# Fitting a minibinder to a Vibrio DUF3861 protein

How can a small protein cover oily side chains while accommodating the charges around them? This site on a Vibrio DUF3861 family protein poses that problem: its helices mix hydrophobic residues with lysines and arginines, and nearby lie acidic residues and an N-terminal tail.

Target sequence: MFSLMKKQKHYTVTLTQMTGTDPNTVQTLTFEFEDRECLFKIIEKLKKGDIVEDNEVPRFALGLRLIGPLVMSNRKSSLFAEFVPHFKAFMANVKKRVKKS

Starting binder, 92 residues: GYPNEIEFPWSASREIKEEFRRRLLKIVDVRVVIEPGSVRVYFKEEDFGIIAQAADFAKAEYESGESMDSALEVFLLALEINALFLEPSKNQ

Predicted complex (target, then binder):
């Protein structure tokens, strides 16, 4: 009934450590995740919200899209269950600040 | 309008479905239709990603063996946690 929805967006994240390393030992991490949201639209909207400096918005937006679904997926474990009401309150406050602008 | 629809098969009393509608309208601008065996939510194209994701979590909860009541609590929670740009419905 509520199972046939539009496709998820697929993201690849590549992180390369850029400081203080021998070029032959540069470390790179690549991982993938799916999200139904467009991260680039979220970044655009958050810049208008004046939550953090514009150059920090991609970091903040990505952090939210990575941690939020993980909180939901793990909400029943003791670690995350205890955190849920605090994260909910934080997201409510972020939403208020985005709306104020 | 509300060009998108999701249906939750749900045999709860009308009173319980009305409370779900009330809580949902405080979170997001949707149209909710209550039927004896289901609740239908009609939503905006711009909200598709967030509502679809919440439905994914609700479906996972239901498929794990939990009730539709529990699944819809998950639906609401996912909207509250992950829905930065949703506007509540205006109460008329």
């Amino acid at each position: 009934m509520f199972s046939l929805m539009k496709k998820q967006k697929h993201y690849t994240v590549t992180l390369t450590q850029m400081t203080g390393t021998d070029p032959n030992t540069v470390q790179t991490l690549t991982f993938e995740f799916e999200d139904r949201e467009c991260l680039f639209k979220i970044i655009e909207k958050l810049k208008k919200g004046d939550i953090v400096e514009d150059n920090e918005v991609p970091r903040f937006a990505l952090g939210l899209r990575l941690i939020g679904p993980l909180v939901m997926s793990n909400r029943k474990s003791s670690l995350f269950a205890e955190f849920v009401p605090h994260f909910k309150a934080f997201m409510a406050n972020v939403k208020k600040r985005v709306k104020k602008s | 309008g509300y060009p998108n629809e999701i249906e939750f098969p749900w045999s709860a009393s009308r009173e319980i479905k009305e409370e779900f509608r009330r809580r949902l309208l405080k979170i997001v601008d949707v149209r909710v239709v209550i039927e004896p065996g289901s609740v239908r939510v009609y939503f905006k194209e711009e909200d598709f990603g967030i509502i679809a994701q919440a439905a994914d979590f609700a479906k996972a909860e239901y498929e794990s063996g939990e009730s539709m009541d529990s699944a819809l609590e998950v639906f609401l929670l996912a909207l509250e946690i992950n829905a930065l740009f949703l506007e509540p419905s205006k109460n008329q």

Every structure here is computed, and every verdict on binding comes from those models, with no measurement behind it. Each round mutates the current lead, initially the starting binder. Mutations always belong to the binder and carry forward only if the variant ranks higher.

## The binder's second helix and C-terminal loop

What happens when round 1 combines Ala55Leu and Asp56Ser in the second helix with Leu84Trp in the loop? Predicted binding is weaker. Tryptophan keeps leucine's contacts with target Leu46, Leu64, Met91 and Val94 and adds Glu37 and Ile42. However, Ser56 gives up the salt bridge to target Arg36, and Leu55 finds no steady partner. The lost charge pair may outweigh the added packing, or the bulky ring may shift the fit.

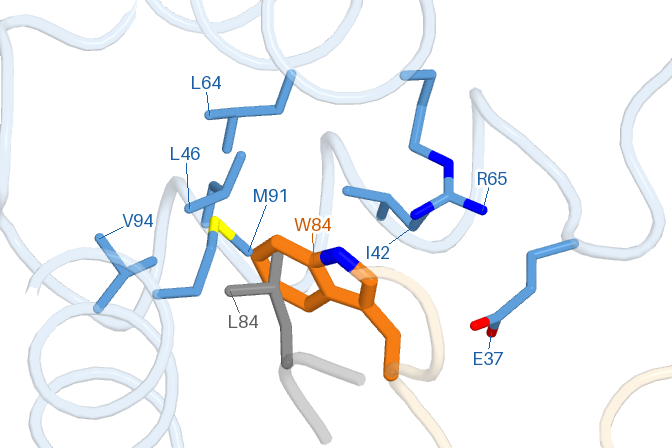
Leu84Trp near target Glu37, Ile42, Leu46 and Met91, with the old side chain gray, the new one orange and target residues blue. The close-ups each come from a single predicted structure, whose polar contacts are dashed; the description keeps to bonds found in a majority of the models.

How do Glu61Lys and Phe85Gln fare in round 2? The variant ranks far lower. Helical Glu61 pairs with target Arg75 and Lys76, whereas lysine brings a positive charge beside them. In the loop, Gln85 retains target Lys45 and Val98 but loses the hydrophobic Ile42 and Leu46. Repulsion and poorer packing could both contribute.

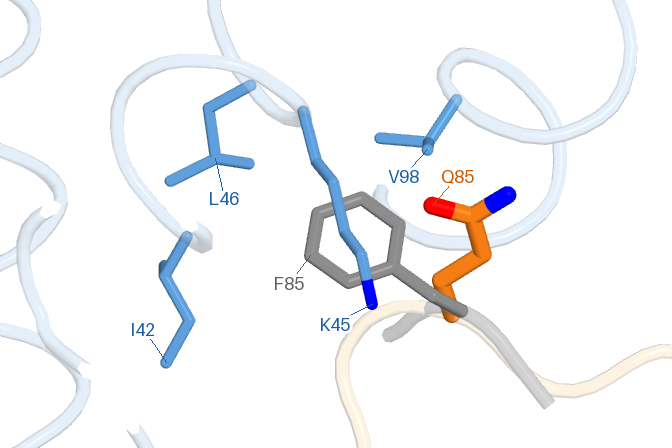
Phe85Gln beside target Ile42, Lys45, Leu46 and Val98.

Round 3 brings Ile50Trp and, in the third helix, Leu77Arg; does the ranking move? It stays about level. Trp50 preserves the backbone hydrogen bond to target Glu37 and extends to Ile42 and Arg65. Arg77 still lies against target Met72, but leaves Val84 and approaches the like-charged Arg75. The effects may cancel, or both may be small.

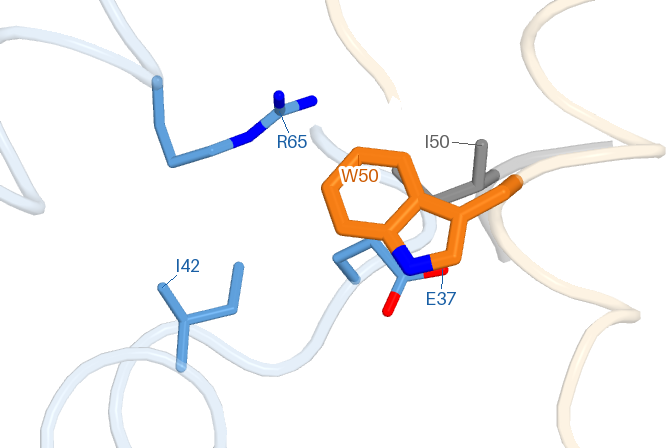
Ile50Trp with target Glu37, Ile42 and Arg65.

What follows from Phe48Ile and Glu66Gln in round 4? Predicted binding is essentially unchanged. At position 48 in the second helix, isoleucine keeps target Lys6 but lets go of Met5, suggesting that the ring is dispensable. Loop residue 66 only grazes target Lys76, charged or not.

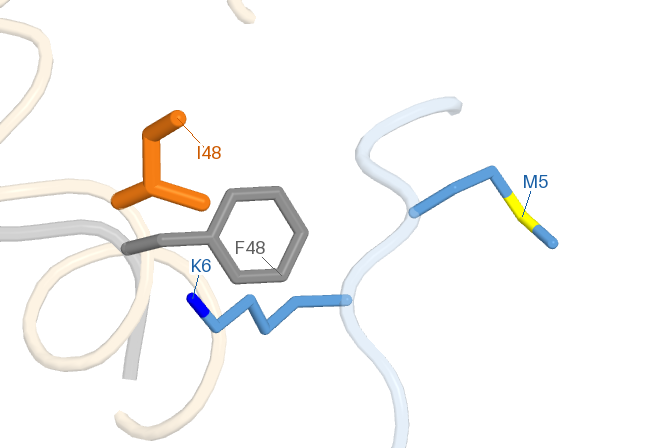
Phe48Ile next to target Met5 and Lys6.

## The target's hydrophobic surfaces and tail

Round 5 tries Phe57Met and Phe85Leu, with what result? The pair is expected to hurt. Met57, in the second helix, covers target Pro69 and Met72 as phenylalanine does. Leu85 retains target Ile42 and Lys45 but no longer reaches Leu46 or Val98. Both replacements are hydrophobic, so the broad face of a ring may matter at one or both positions.

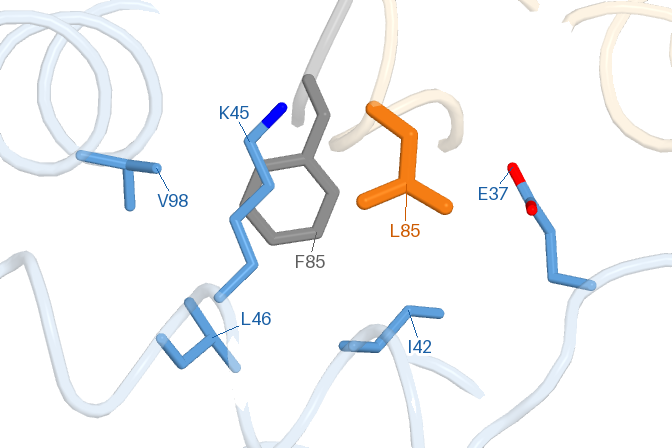
Phe85Leu among target Ile42, Lys45, Leu46 and Val98.

Where do Pro9Asp and Ala78Thr leave the design in round 6? It ranks about the same. Asp9, in the first strand, loses proline's contact with target Phe2, while Thr78, in the third helix, rests on target Met72 as alanine does. Binder Phe85 also slips off target Lys45 and Leu46, so the model appears to tolerate some rearrangement.

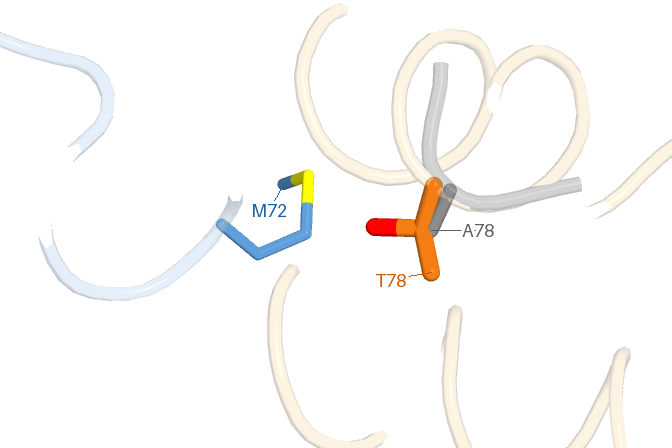
Ala78Thr against target Met72.

What do Glu7Ser and Phe85Tyr do in round 7? They make little predicted difference. Strand residue 7 only brushes the target's tail either way. Tyr85 stays on target Lys45 and trades Ile42, Leu46 and Val98 for packing and a hydrogen bond with Glu37. An aromatic side chain here can apparently settle in more than one way.

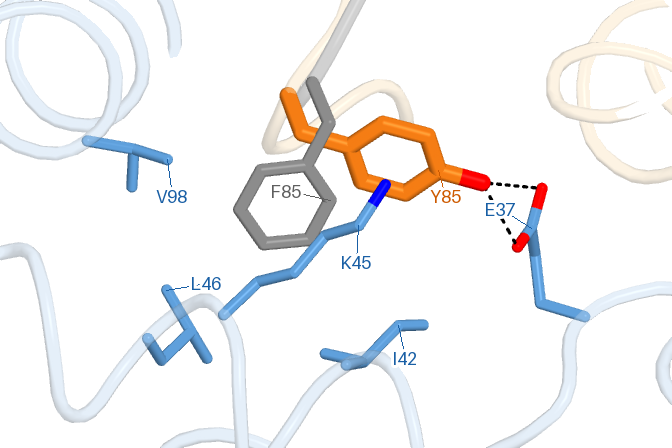
Phe85Tyr with target Glu37, Ile42, Lys45, Leu46 and Val98.

How does round 8, with Phe48Leu and Lys59Glu, compare? Predicted binding holds steady. Leu48 keeps target Met5 and Lys6. In the same helix, Lys59 lies against target Phe2 and Ser3; glutamate keeps Phe2 and forms hydrogen bonds with Ser3 and the backbone of Met1. Position 59 seems not to need its positive charge.

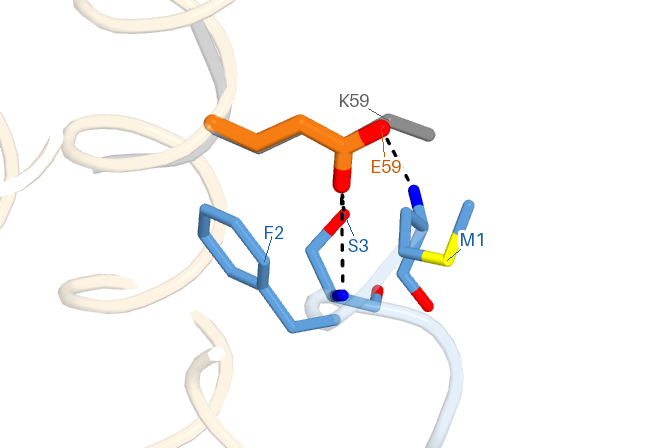
Lys59Glu beside target Met1, Phe2 and Ser3.

## The charged surface around target Met72

What comes of Gln53Glu and Phe57Gln, both in the second helix, in round 9? Together they are predicted to diminish binding. Neutral Gln53 hydrogen-bonds to both target Asp35 and Arg65; glutamate gains a salt bridge with the arginine but faces the aspartate's negative charge. Gln57 keeps target Met72 and loses Pro69. Either the mixed charges or the missing ring could be responsible.

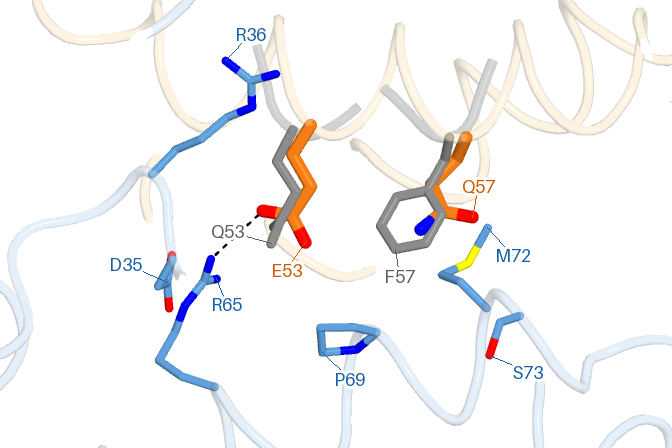
Gln53Glu and Phe57Gln near target Asp35, Arg65, Pro69 and Met72.

In round 10, what is the effect of Glu61Pro and Glu66Gln? The design ranks lower. Pro61 abandons the salt bridges to target Arg75 and Lys76, and proline also tends to disrupt helices. Gln66 still only skims target Lys76 and is tolerated in round 4, which makes position 61 the likelier cause.

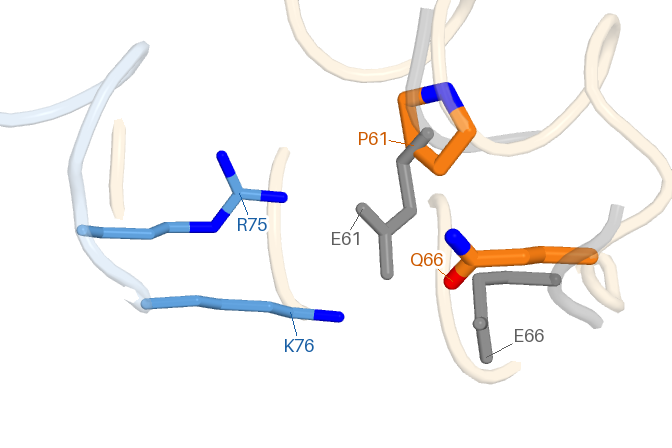
Glu61Pro and Glu66Gln with target Arg75 and Lys76.

Round 11 joins Glu7Leu, Phe48Pro and Ala78Arg; how does it turn out? Predicted binding is much weaker. Leu7 remains marginal to the interface. Pro48 loses target Met5 and Lys6 and may strain its helix. Arg78 still touches target Met72 but places a positive charge near Arg65. The proline and arginine are both plausible causes, and this round cannot separate them.

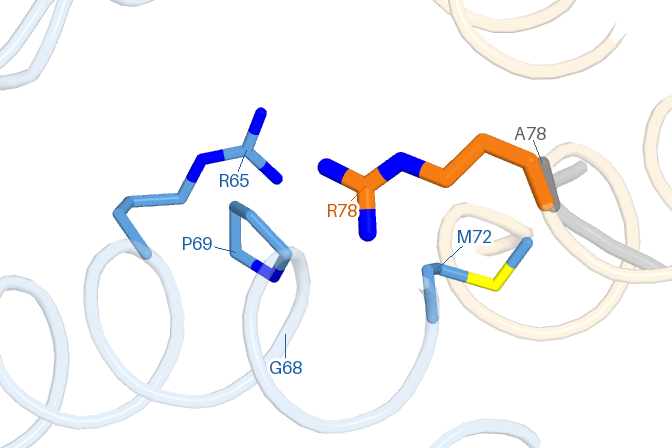
Ala78Arg near target Arg65, Gly68, Pro69 and Met72.

What about Phe48Tyr, Gln53Met and Ala78Thr in round 12? The ranking scarcely moves. Tyr48 keeps its packing on target Met5 and Lys6 and adds hydrogen bonds to their backbone. Met53 exchanges hydrogen bonds with target Asp35 and Arg65 for contact with Pro69, while Thr78 only grazes target Met72. The polar contacts at position 53 therefore look replaceable.

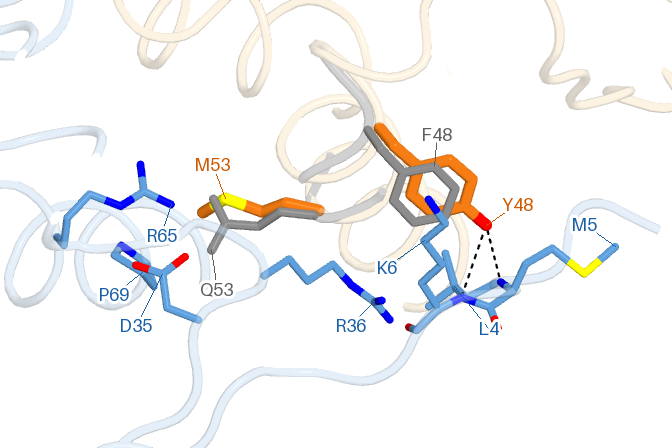
Phe48Tyr and Gln53Met with target Met5, Lys6, Asp35, Arg65 and Pro69.

Do Leu77Val and Glu87Gln shift the prediction in round 13? It remains much the same. The shorter Val77 holds target Met72 but loses Val84, as arginine does in round 3. In the loop, Gln87 gives up a salt bridge to target Lys99 and makes a backbone hydrogen bond to Lys95. Neither lost contact appears essential.

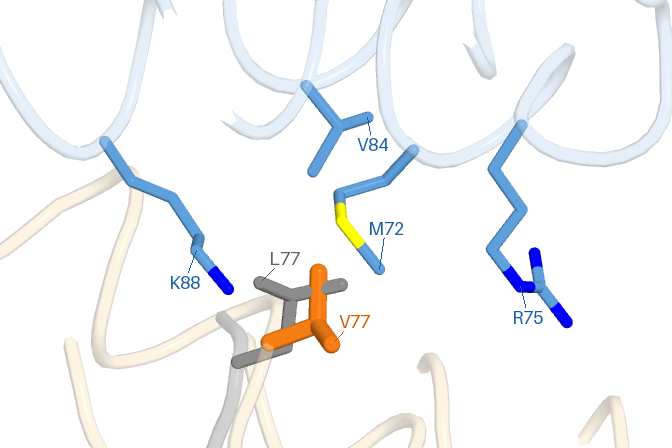
Leu77Val beside target Met72 and Val84.

How does the binder respond to Tyr62Lys and Val74Gln in round 14? These mutations are expected to hurt. Lys62, in the second helix, loses tyrosine's faint touch on target Phe2. Gln74, in the third, keeps valine's packing on target Arg75 and adds a hydrogen bond to it. The contacts do not readily explain the decline.

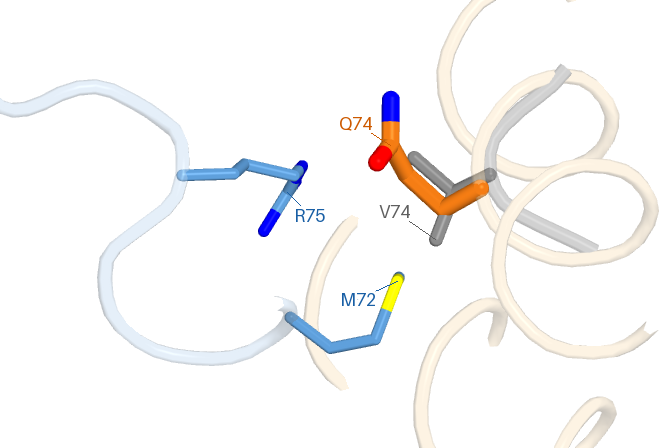
Val74Gln with target Met72 and Arg75.

Where does round 15 land with Phe48Asn, Phe57Tyr and Phe85Arg? It ranks below the current lead. Asn48 loses target Met5 but touches Lys6 and hydrogen-bonds to its backbone. Tyr57 preserves contact with target Pro69 and Met72. Arg85 retains only target Lys45, leaving Ile42, Leu46 and Val98. Losing the ring at 85 would fit rounds 2 and 5, though the other mutations may share the cost.

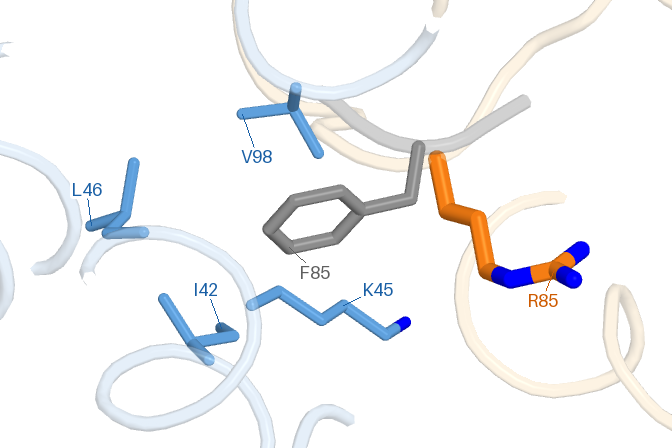
Phe85Arg near target Ile42, Lys45, Leu46 and Val98.

What do Phe57Val, Glu61Leu and Leu86Ile yield in round 16? They are predicted to diminish binding. Val57 loses target Pro69 and hardly reaches Met72, and Leu61 cannot form salt bridges with target Arg75 and Lys76. Loop residue Ile86 lacks the backbone hydrogen bond to target Lys95, but so do several variants that rank level. That points toward positions 57 and 61.

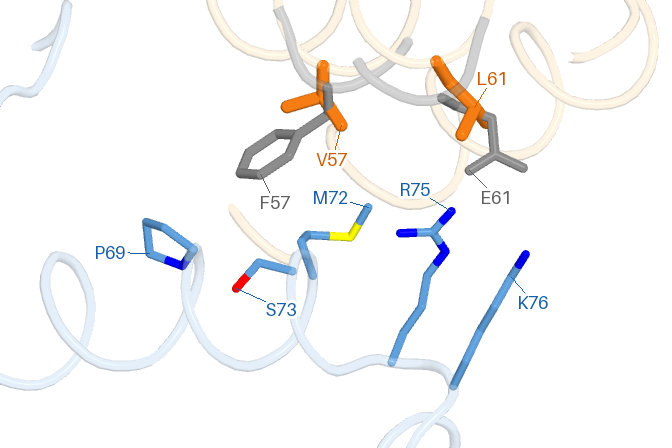
Phe57Val and Glu61Leu with target Pro69, Met72, Arg75 and Lys76.

## The binder's helices and adjoining loop

Round 17 introduces Ala55Val, Lys59Ala and Ile81Leu; what is the result? Predicted binding is stronger, and this variant becomes the current lead. Where Ala55 only brushes target Phe2, valine packs against Leu4. Ala59 keeps target Phe2 without Ser3, and binder Phe43 and Tyr62 also settle against the tail. In the third helix, Leu81 adds target Met72 to isoleucine's contacts with Phe87 and Lys88. Closer hydrophobic packing plausibly explains the gain, though no mutation can claim it alone.

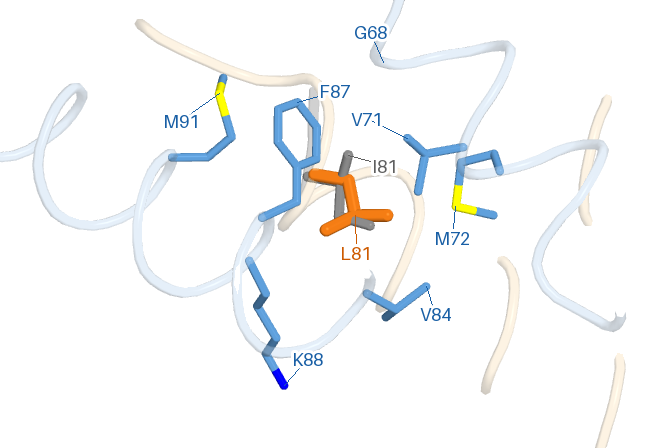
Ile81Leu among target Met72, Phe87 and Lys88.

On that background, how do the loop mutations Ala83Gly and Leu84Ile fare in round 18? They are expected to help, and both carry forward. Residue 83 only skims target Lys95 before and after. Ile84 keeps target Met91 but loses Leu46, Leu64 and Val94, and binder Asn82 loses its backbone hydrogen bond to target Arg65. These contacts do not explain the gain; glycine may let the loop adopt a less strained shape.

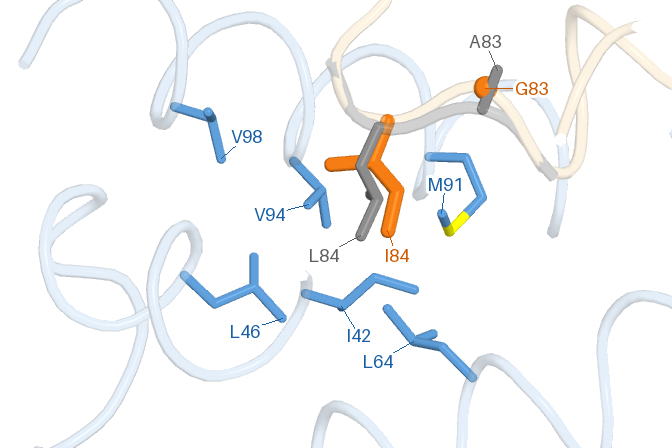
Leu84Ile and Ala83Gly near target Leu46, Leu64, Met91 and Val94.

What happens with Asp47Asn and Asn82Leu in round 19? The pair is predicted to boost binding and joins the current lead. Residue 47, in the second helix, has no steady target contact in either form. Leu82, in the third, lies on target Gly68 as asparagine does, and the backbone hydrogen bond to Arg65 returns. Binder Glu80 gains a backbone hydrogen bond to target Lys95. Leucine may suit the exposed helix surface at glycine better, but an indirect effect of Asn47 remains possible.

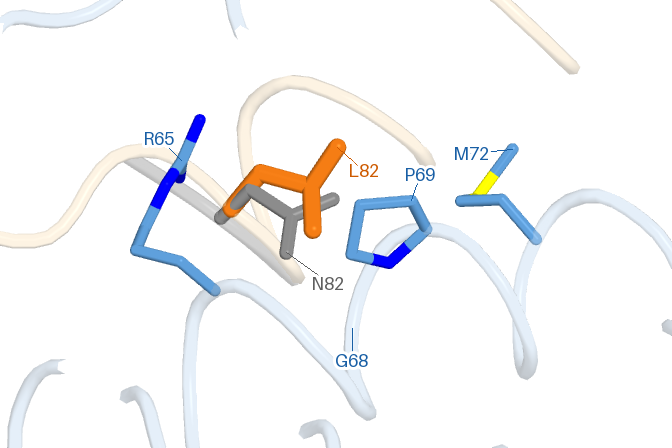
Asn82Leu beside target Arg65, Gly68, Pro69 and Met72.

## The whole interface

The round 19 design is the best overall, carrying Asp47Asn, Ala55Val, Lys59Ala, Ile81Leu, Asn82Leu, Ala83Gly and Leu84Ile. It ranks far higher than the start, and its interface is predicted with confidence.

Final binder: GYPNEIEFPWSASREIKEEFRRRLLKIVDVRVVIEPGSVRVYFKEENFGIIAQAVDFAAAEYESGESMDSALEVFLLALELLGIFLEPSKNQ

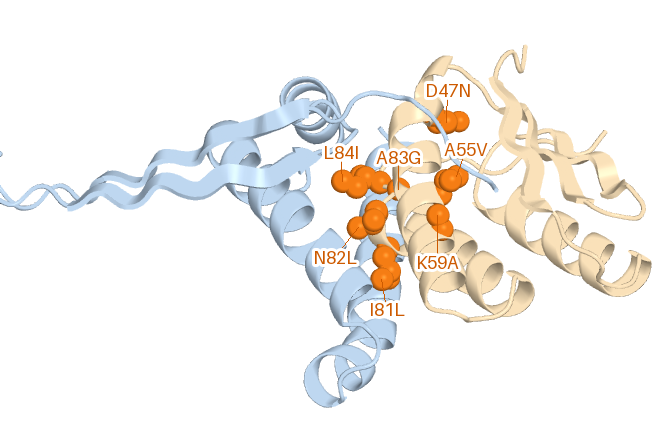
The final complex, with the target pale blue, the binder pale orange and side chains that differ from the start as orange spheres.

What does this target want from a binder? Mutations always come in groups here, so each preference is an inference. The predictions favor a hydrophobic center, with Phe57 over target Pro69 and Met72, Leu81 against target Met72, Phe87 and Lys88, and Leu82 over target Gly68. They favor an aromatic residue at binder position 85, near target Lys45, and a compact Gly83 and Ile84 in the preceding loop. For target Phe2 and Leu4, they favor small hydrophobic partners at 55 and 59, alongside a sizeable hydrophobic or aromatic residue at 48.

Around that center, the predictions favor acids facing the target's positive charges. The clearest case is Glu61 opposite target Arg75 and Lys76, since every variant replacing it ranks lower. The final design also keeps Asp56 with target Arg36, Glu45 with target Lys6 and Glu80 with target Lys88.

The models argue against positive charge at binder positions 61, 78 and 85, an acid at 53, and proline at helical positions 48 and 61. Nor do they reward added contacts as such: the variant with tryptophan at 84 ranks lower, while the one with isoleucine touches less of the target there and ranks higher.